The target is a LytTR family transcriptional regulator from Periweissella, possibly a single domain of it.

Target sequence: MKITIEIDPSIPDLEVVLRTPQFNEQVSELQNILQAFDANQVPELIAPITYIKDDTEYYFNNAEVLFFETDDRDVYAHTINDAYIVKQRLYELEQRLMPGFMRISKSALLNVHAVYGLTRTVTGATVGFQNSPKVAFVSRRYFKDLKERLEEERNL

Starting nanobody, numbered sequentially along the chain: QVQLQESGGGTVQPGGSLKLSCSAAPETFSRLFTMGWFRQAPGQEREFVAGIRKSGRTTYYADSVKGRFTISRDNAMNAVYLQMNSVKAEDTAVYYCAAGLSLVPTLSPENVAYWGQGTQVTVSS

Folding the sequences together gives this model.
């Protein structure tokens, strides 16, 4: 990422220009940070998600999550070898983590960058991940959107 | 290696009751999501009996056992149980504990991550 500072006494206020070949997850994240900075609300918007296991709080990168899923009122974040509770509801995670995470069923939110394989099934599809025996289940209703998104990722 | 330990198998009279247990070490059990029981009679395919989600609130039963068997889960004790009531001769089988690493929509042999060694249940007069 290239950062350039131009001093122009003729402008009344600070301007930030994001020049990018495409709108993507990085650009979206930067836009949110800049808007929160301008509103003096940075900590709340970009605060890391807390991952909870056995009364211990963990603060690892959200990119380590393969997928989130709900069981009753609990929301679980799945990593390669483990699972953690998060306090956010699935729809809050969807809004905050888009476009890198995508809904794949009524109860699951997938990290599209973690997808290693996609297998059709009678009821929909399964997603496999590298170096993990875990699978995420994609409902038939969400399959087309997921497949289109994965093709877009390959063309980048 | 994950080890699921079954217990509680044995011989029971028709119409009687039996309780099966499946447990694992605490750190292993905490990673298990959907769990359940399958059974296999001699010369038959392994068939689904009952399943339970991690919360312990959502349960599933094969039609052949509905109303007679109850699956339960105690995460504090790191165990899943199958209460078998009103047993019939056709319930005679080896019962296998099964577990997945996520919430599977339907527990089936191909989406089970770990199997127990099996415990024999024999219904005879």
């Amino acid at each position: 990422m290239k950062i350039t500072i131009e001093i122009d006494p003729s402008i009344p206020d600070l301007e930030v220009v994001l020049r990018t070949p495409q709108f993507n997850e990085q650009v979206s994240e930067l836009q949110n940070i800049l808007q929160a900075f301008d509103a003096n609300q940075v900590p709340e918007l970009i605060a890391p998600i807390t991952y909870i296991k056995d009364d211990t709080e963990y603060y690892f990168n959200n990119a380590e999550v393969l997928f989130f899923e709900t069981d009753d009122r609990d929301v679980y974040a799945h990593t390669i070898n483990d699972a953690y509770i998060v306090k956010q509801r699935l729809y809050e995670l969807e809004q905050r983590l888009m476009p890198g995470f995508m809904r794949i069923s009524k109860s699951a939110l997938l990290n599209v960058h973690a997808v290693y394989g996609l297998t059709r099934t009678v009821t929909g599809a399964t997603v496999g991940f590298q170096n993990s025996p875990k699978v995420a289940f994609v409902s038939r209703r969400y399959f087309k959107d997921l497949k289109e998104r994965l093709e877009e990722e390959r063309n980048l | 290696q994950v080890q699921l330990q079954e217990s509680g198998g044995g011989t029971v009279q028709p119409g009687g009751s039996l309780k099966l247990s499946c447990s694992a070490a605490p750190e292993t059990f905490s990673r298990l999501f959907t769990m359940g029981w399958f059974r296999q009679a001699p010369g038959q395919e392994r068939e689904f009996v009952a399943g339970i989600r991690k919360s312990g609130r959502t349960t599933y039963y094969a039609d052949s056992v509905k109303g007679r068997f109850t699956i339960s889960r105690d995460n504090a004790m790191n165990a899943v149980y199958l209460q078998m009531n009103s047993v019939k001769a056709e319930d005679t089988a080896v019962y296998y504990c099964a577990a997945g690493l996520s919430l599977v929509p339907t527990l089936s042999p191909e989406n089970v991550a770990y199997w127990g060694q099996g415990t024999q249940v024999t219904v005879s007069s």

Nothing here has been tested at the bench: all structures and effects on binding are computed.

What happens when the nanobody's CDR3 takes Leu103Gly and Val104Pro together?

Result: The candidate ranks better and becomes the current lead. Gly103 gives up leucine's packing against target Glu69 and Asp71 but keeps the backbone hydrogen bond to Glu69, which also gains a salt bridge with binder Arg53. Pro104 rests on target Phe137, as valine did. Proline may stiffen the loop in a useful shape, though this pairing cannot separate the mutations.

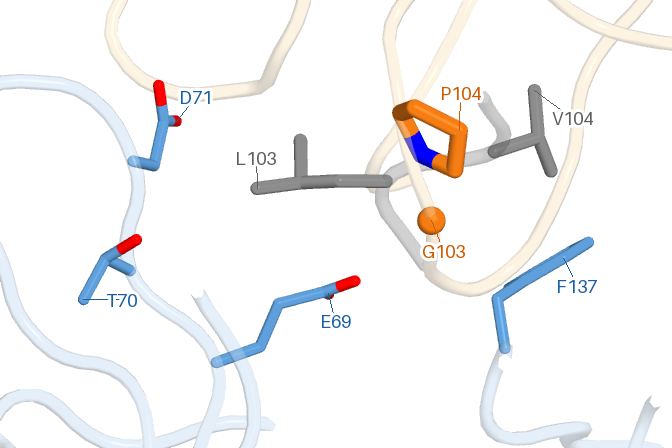
Leu103Gly and Val104Pro near target Glu69, Asp71 and Phe137, with old side chains gray, new ones orange and target residues blue. These views use one predicted model apiece and draw its polar contacts as dashes; a bond that most other predictions lack is treated as absent in the text.

How does the lead respond to Arg53Tyr in CDR2?

Result: The predicted effect is neutral, so arginine stays. Tyrosine still touches target Asp71 but loses the salt bridge to Glu69 and a hydrogen bond to the Thr70 backbone. Binder Phe33 shifts from Asp71 to Glu69. The lost polar contacts apparently contribute little overall.

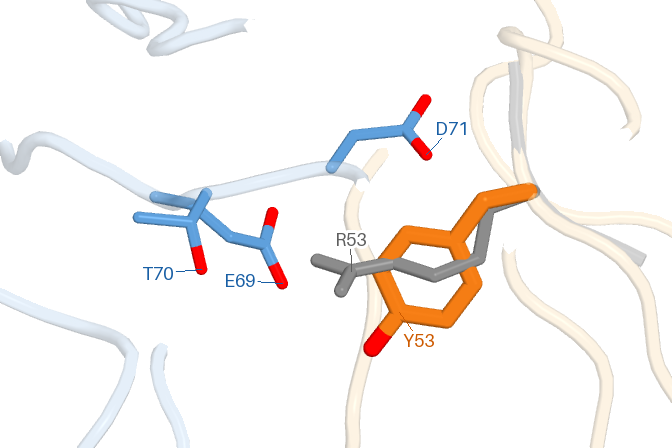
Arg53Tyr beside target Glu69, Thr70 and Asp71.

What does Asn111Tyr do in CDR3?

Result: This candidate is predicted to bind more tightly and takes over as the current lead. Asparagine only grazes target Phe137, whereas tyrosine lies against Thr126, Val135 and Phe137. Its ring probably covers a largely nonpolar patch that the small amide leaves exposed.

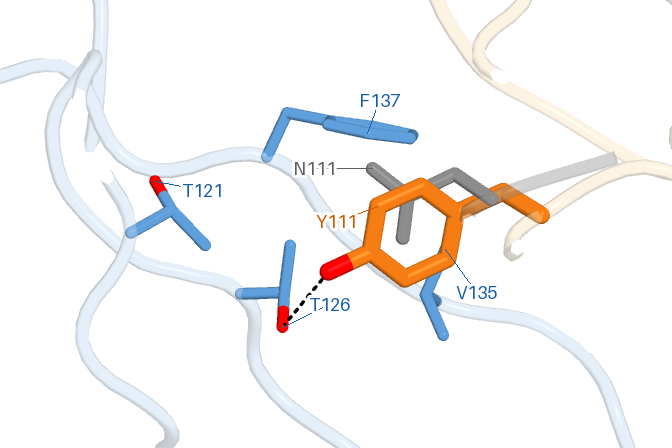
Asn111Tyr with target Thr126, Val135 and Phe137.

Suppose CDR3 now takes Gly103Pro?

Result: The mutation is computed to be unfavorable and is dropped. Proline adds contact with target Phe67, Glu69 and His78, but the backbone hydrogen bond to Glu69 disappears, as fits a residue with no backbone NH. Binder Ser102 also leaves target Phe67, and Tyr111 leaves Thr126. The new packing seems a poor trade for these losses.

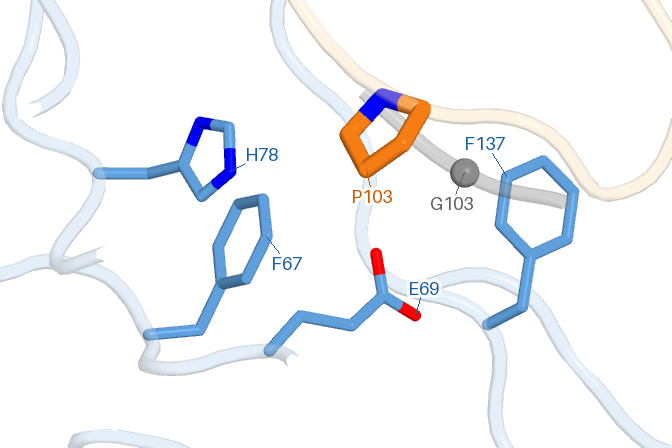
Gly103Pro among target Phe67, Glu69 and His78.

What about Arg57Thr in CDR2 with Tyr111Trp in CDR3?

Result: The pair ranks worse, and the lead stands. Threonine offers a hydrogen bond to target Asp72 in place of arginine's salt bridges to Asp72 and Asp74, although it also removes a positive charge near target Arg73. Trp111 keeps Phe137 but loses Thr126 and Val135. Either loss could be responsible.

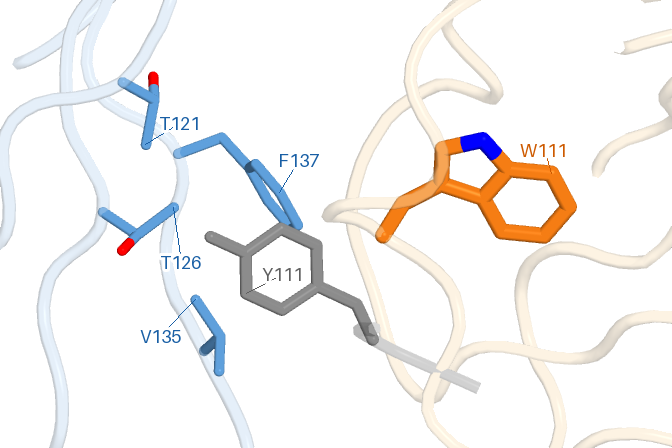
Tyr111Trp near target Thr126, Val135 and Phe137.

How does CDR1 fare with Ser30Met and Arg31Ile?

Result: The candidate is expected to be a much weaker binder and is set aside. Ser30's hydrogen bond to target Lys53 gives way to methionine brushing target Asp54. Ile31 skims target Asn81, where arginine skimmed Asn81 and Asp82. Greasy side chains may suit this polar edge poorly, but such light contacts do not explain so large a drop.

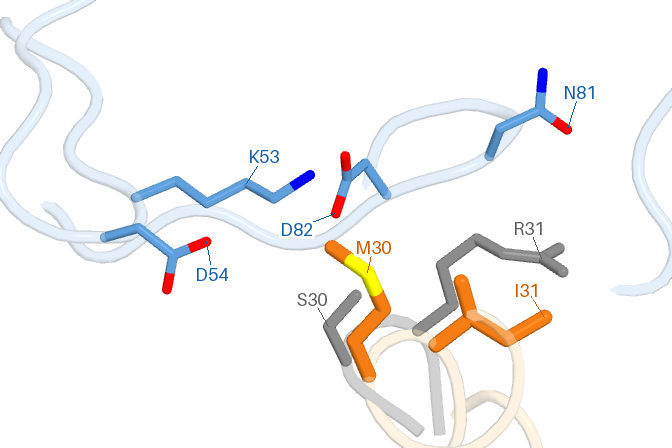
Ser30Met and Arg31Ile near target Lys53, Asp54, Asn81 and Asp82.

What follows from Gly100Ala and Gly103Gln in CDR3?

Result: The predicted effect is positive, making this the current lead. Gln103 keeps the backbone bond to target Glu69, lies along Glu69 and Asp71, and hydrogen-bonds to Asp71. An amide suits these acidic neighbors because it can donate hydrogen bonds without adding negative charge. Elsewhere, binder Pro105 regains target Phe137, while Ser30 loses its bond to target Lys53. Position 100 has no lasting target contact before or after, though alanine could help by steadying the loop.

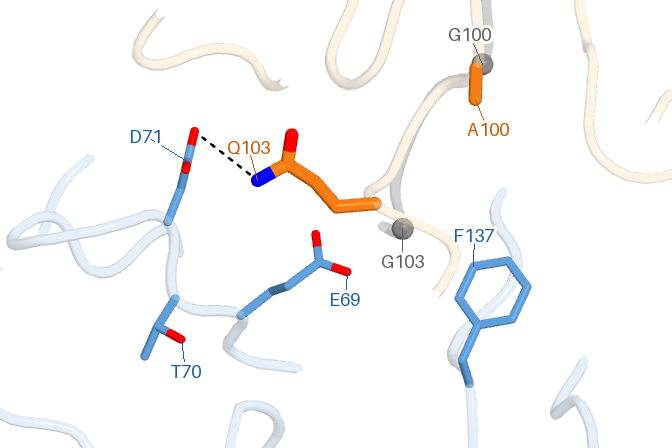
Gly103Gln and Gly100Ala, with target Glu69, Asp71 and Phe137.

Where do Arg31Tyr in CDR1 and Leu101Arg in CDR3 take the design?

Result: It ranks far worse, so neither is kept. Tyr31 removes a like charge near target Lys53 and settles against Asn81. Arg101 keeps leucine's contact with target Pro133 but loses Lys134, and binder Tyr111 slips off Thr126. Placing arginine near a target lysine may be costly, though either mutation could contribute.

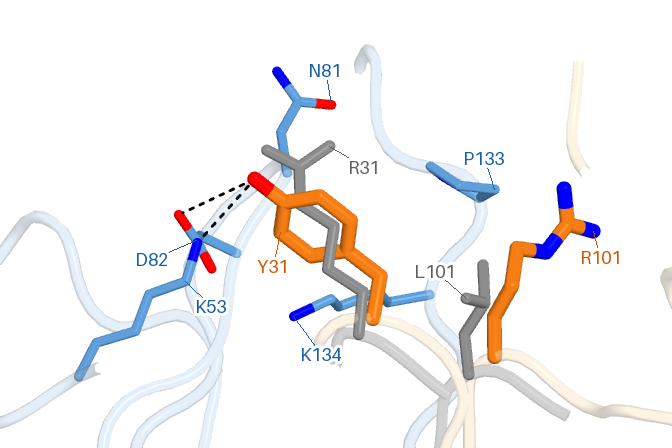
Arg31Tyr and Leu101Arg with target Lys53, Asn81, Pro133 and Lys134.

What if Ser55Trp in CDR2 is combined with Tyr111Ser in CDR3?

Result: Binding is predicted to be much weaker, and the lead is unchanged. Trp55 still hydrogen-bonds to target Asp71 but loses serine's backbone bond to it. Neighboring binder Lys54 lets go of Asp71 and Tyr76, suggesting that the bulky ring displaces the loop. Meanwhile, Ser111 touches target Phe137 but lacks tyrosine's reach to Thr126.

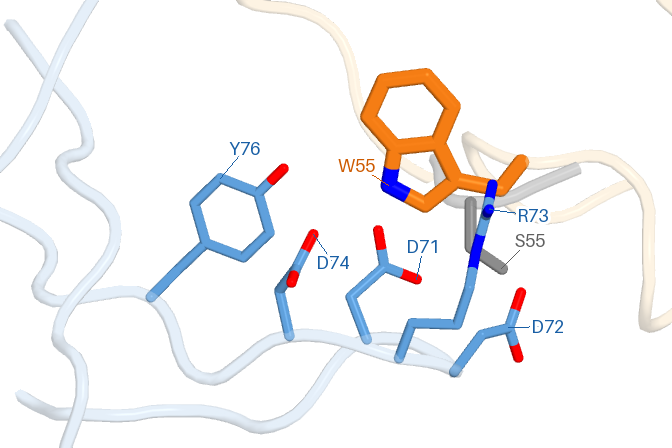
Ser55Trp beside target Asp71, Asp72 and Tyr76.

What is the effect of Phe33Arg in CDR1 with Ser102Asp in CDR3?

Result: The pair is computed to be strongly unfavorable and is discarded. In the lead, Phe33 sits against target Tyr76, His78 and Ala83, while Ser102 touches target Phe67 and hydrogen-bonds to the Val135 backbone. The candidate cannot be placed reliably on the target, so its contacts are unknown. Burying charges beside these aromatic rings is one possible problem.

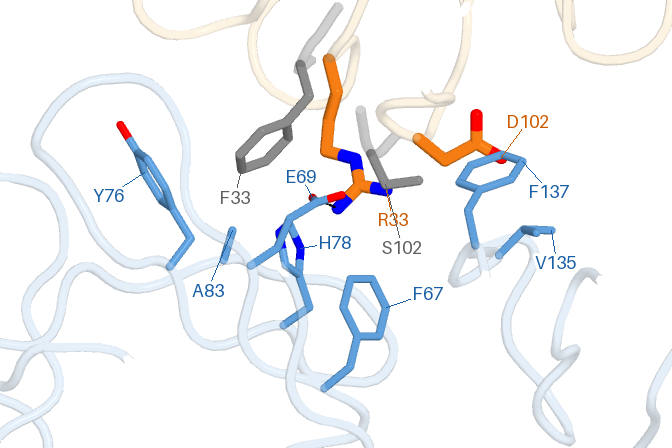
Phe33Arg and Ser102Asp with target Phe67, Tyr76, His78, Ala83 and Val135.

How does Pro104Trp play out in CDR3?

Result: The predicted effect is strongly negative, and proline stays. Proline rests against target Phe137, whereas tryptophan finds no stable contact with the target. Binder Gln103 also loses its hydrogen bond to Asp71. Proline's compact ring probably both fits the space and positions its neighbor.

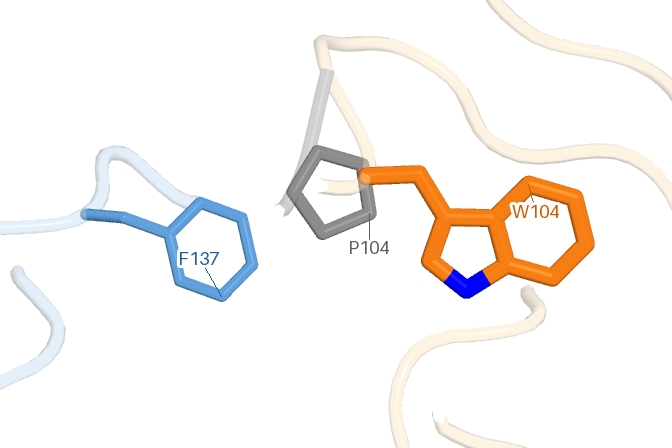
Pro104Trp next to target Phe137.

And Ser102Pro with Tyr111Gly, both in CDR3?

Result: This candidate ranks far below the lead and goes no further. Its position on the target is too uncertain to read contacts from. Proline lacks the hydrogen-bond donors that serine can offer target Val135, and glycine has no ring to cover Thr126 and Phe137, so both ends of this stretch plausibly suffer.

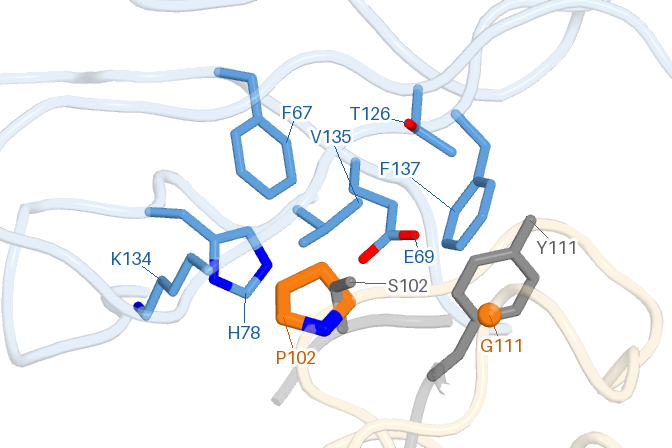
Ser102Pro and Tyr111Gly with target Phe67, Thr126, Val135 and Phe137.

What comes of Ser102Gly and Pro104Val in CDR3?

Result: A much weaker binder is expected, and the lead holds. Gly102 loses serine's contact with target Phe67 and its bond to Val135, only brushing Glu69 and His78. Val104 still meets target Phe137. Removing both a hydrogen bond and proline's rigidity may leave the loop too loose.

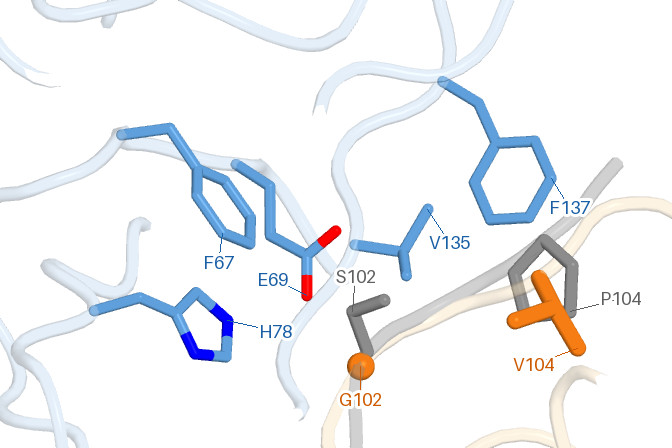
Ser102Gly and Pro104Val near target Phe67, Glu69, His78, Val135 and Phe137.

How do Lys54Val in CDR2 and Pro104Met in CDR3 compare with the lead?

Result: They rank far worse and are not adopted. Val54 preserves the backbone bond to target Asp71 and the contact with Tyr76, and adds packing against Asp71, but removes a positive charge from an acidic neighborhood. Met104 makes only glancing contact with target Phe137. Losing proline's fit may matter, though lysine's share cannot be separated.

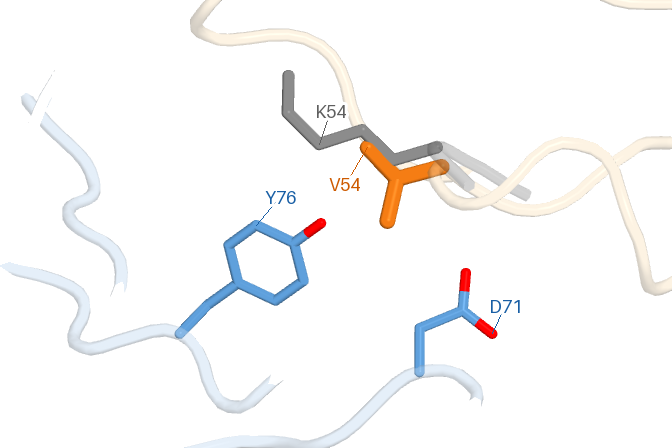
Lys54Val beside target Asp71 and Tyr76.

What happens with Phe33His in CDR1 and Ser102Asn in CDR3?

Result: The combination is predicted to bind far more weakly, leaving the lead in place. His33 keeps target Tyr76 and His78 but loses Ala83. Asn102 retains serine's contacts and adds a hydrogen bond to target Glu69, while binder Gln103 trades its bond to Asp71 for the Thr70 backbone. The contacts hardly account for so large a decline, though histidine may be too polar for its site.

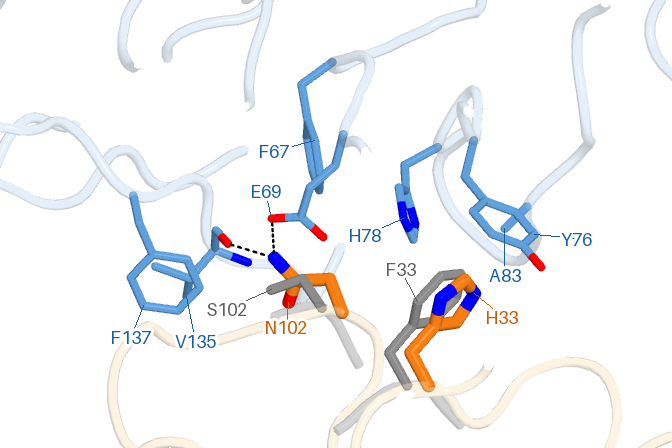
Ser102Asn and Phe33His with target Phe67, Glu69, Tyr76, His78, Ala83 and Val135.

What do Arg31Lys in CDR1 and Pro104Val in CDR3 bring?

Result: The predicted effect is negative, so both are left out. Lys31 sits clear of target Lys53, which arginine approached, and lightly touches Asn81 and Asp82. Val104 contacts target Phe137 as proline does. No lost contact explains the result, but it fits the idea that proline contributes through loop shape.

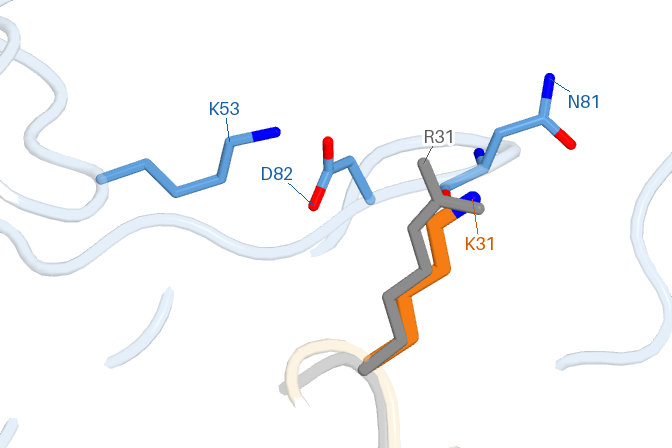
Arg31Lys near target Lys53, Asn81 and Asp82.

How does the design take Phe33Tyr in CDR1 with Tyr111Arg in CDR3?

Result: It ranks much worse, and the lead is retained. Tyr33 keeps phenylalanine's contacts with target Tyr76, His78 and Ala83. Arg111 touches target Phe137 but loses Thr126. A flexible, charged side chain probably covers this patch less well than tyrosine, although the added hydroxyl at 33 may carry its own cost.

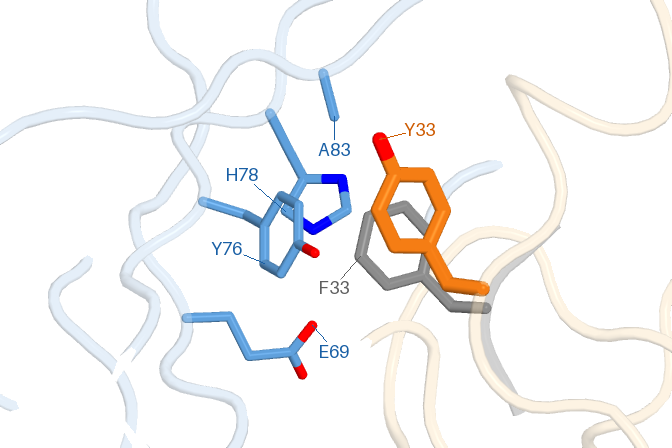
Phe33Tyr with target Glu69, Tyr76, His78 and Ala83.

The best design overall carries Gly100Ala, Leu103Gln, Val104Pro and Asn111Tyr. It ranks far better than the starting nanobody, and its interface is predicted with confidence.

Final sequence: QVQLQESGGGTVQPGGSLKLSCSAAPETFSRLFTMGWFRQAPGQEREFVAGIRKSGRTTYYADSVKGRFTISRDNAMNAVYLQMNSVKAEDTAVYYCAAALSQPPTLSPEYVAYWGQGTQVTVSS

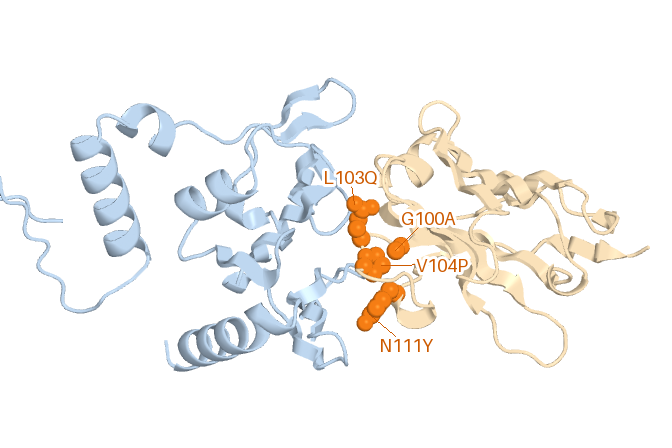
The final complex, with the target pale blue, the binder pale orange and side chains that differ from the start as orange spheres.

So what does this target want from a binder? Around target Phe137, the predictions favor compact prolines at binder positions 104 and 105, and a tyrosine at 111 that also reaches Thr126. Along target Glu69, Asp71 and Asp72, they favor hydrogen-bond donors: glutamine at 103 with its backbone NH free, the backbone of Lys54, and a small serine at 55, with Arg57 supplying a salt bridge. Position 53 accepts arginine or tyrosine.

The predictions also favor keeping Phe33 against target Tyr76, His78 and Ala83, Leu101 against Pro133 and Lys134, and Ser102 between Phe67 and the Val135 backbone, although these positions change only in paired mutations. They argue most directly against proline at 103 and tryptophan at 104, and more tentatively against bulk at 55, charge at 33, 101, 102 or 111, and greasy side chains at 30 and 31.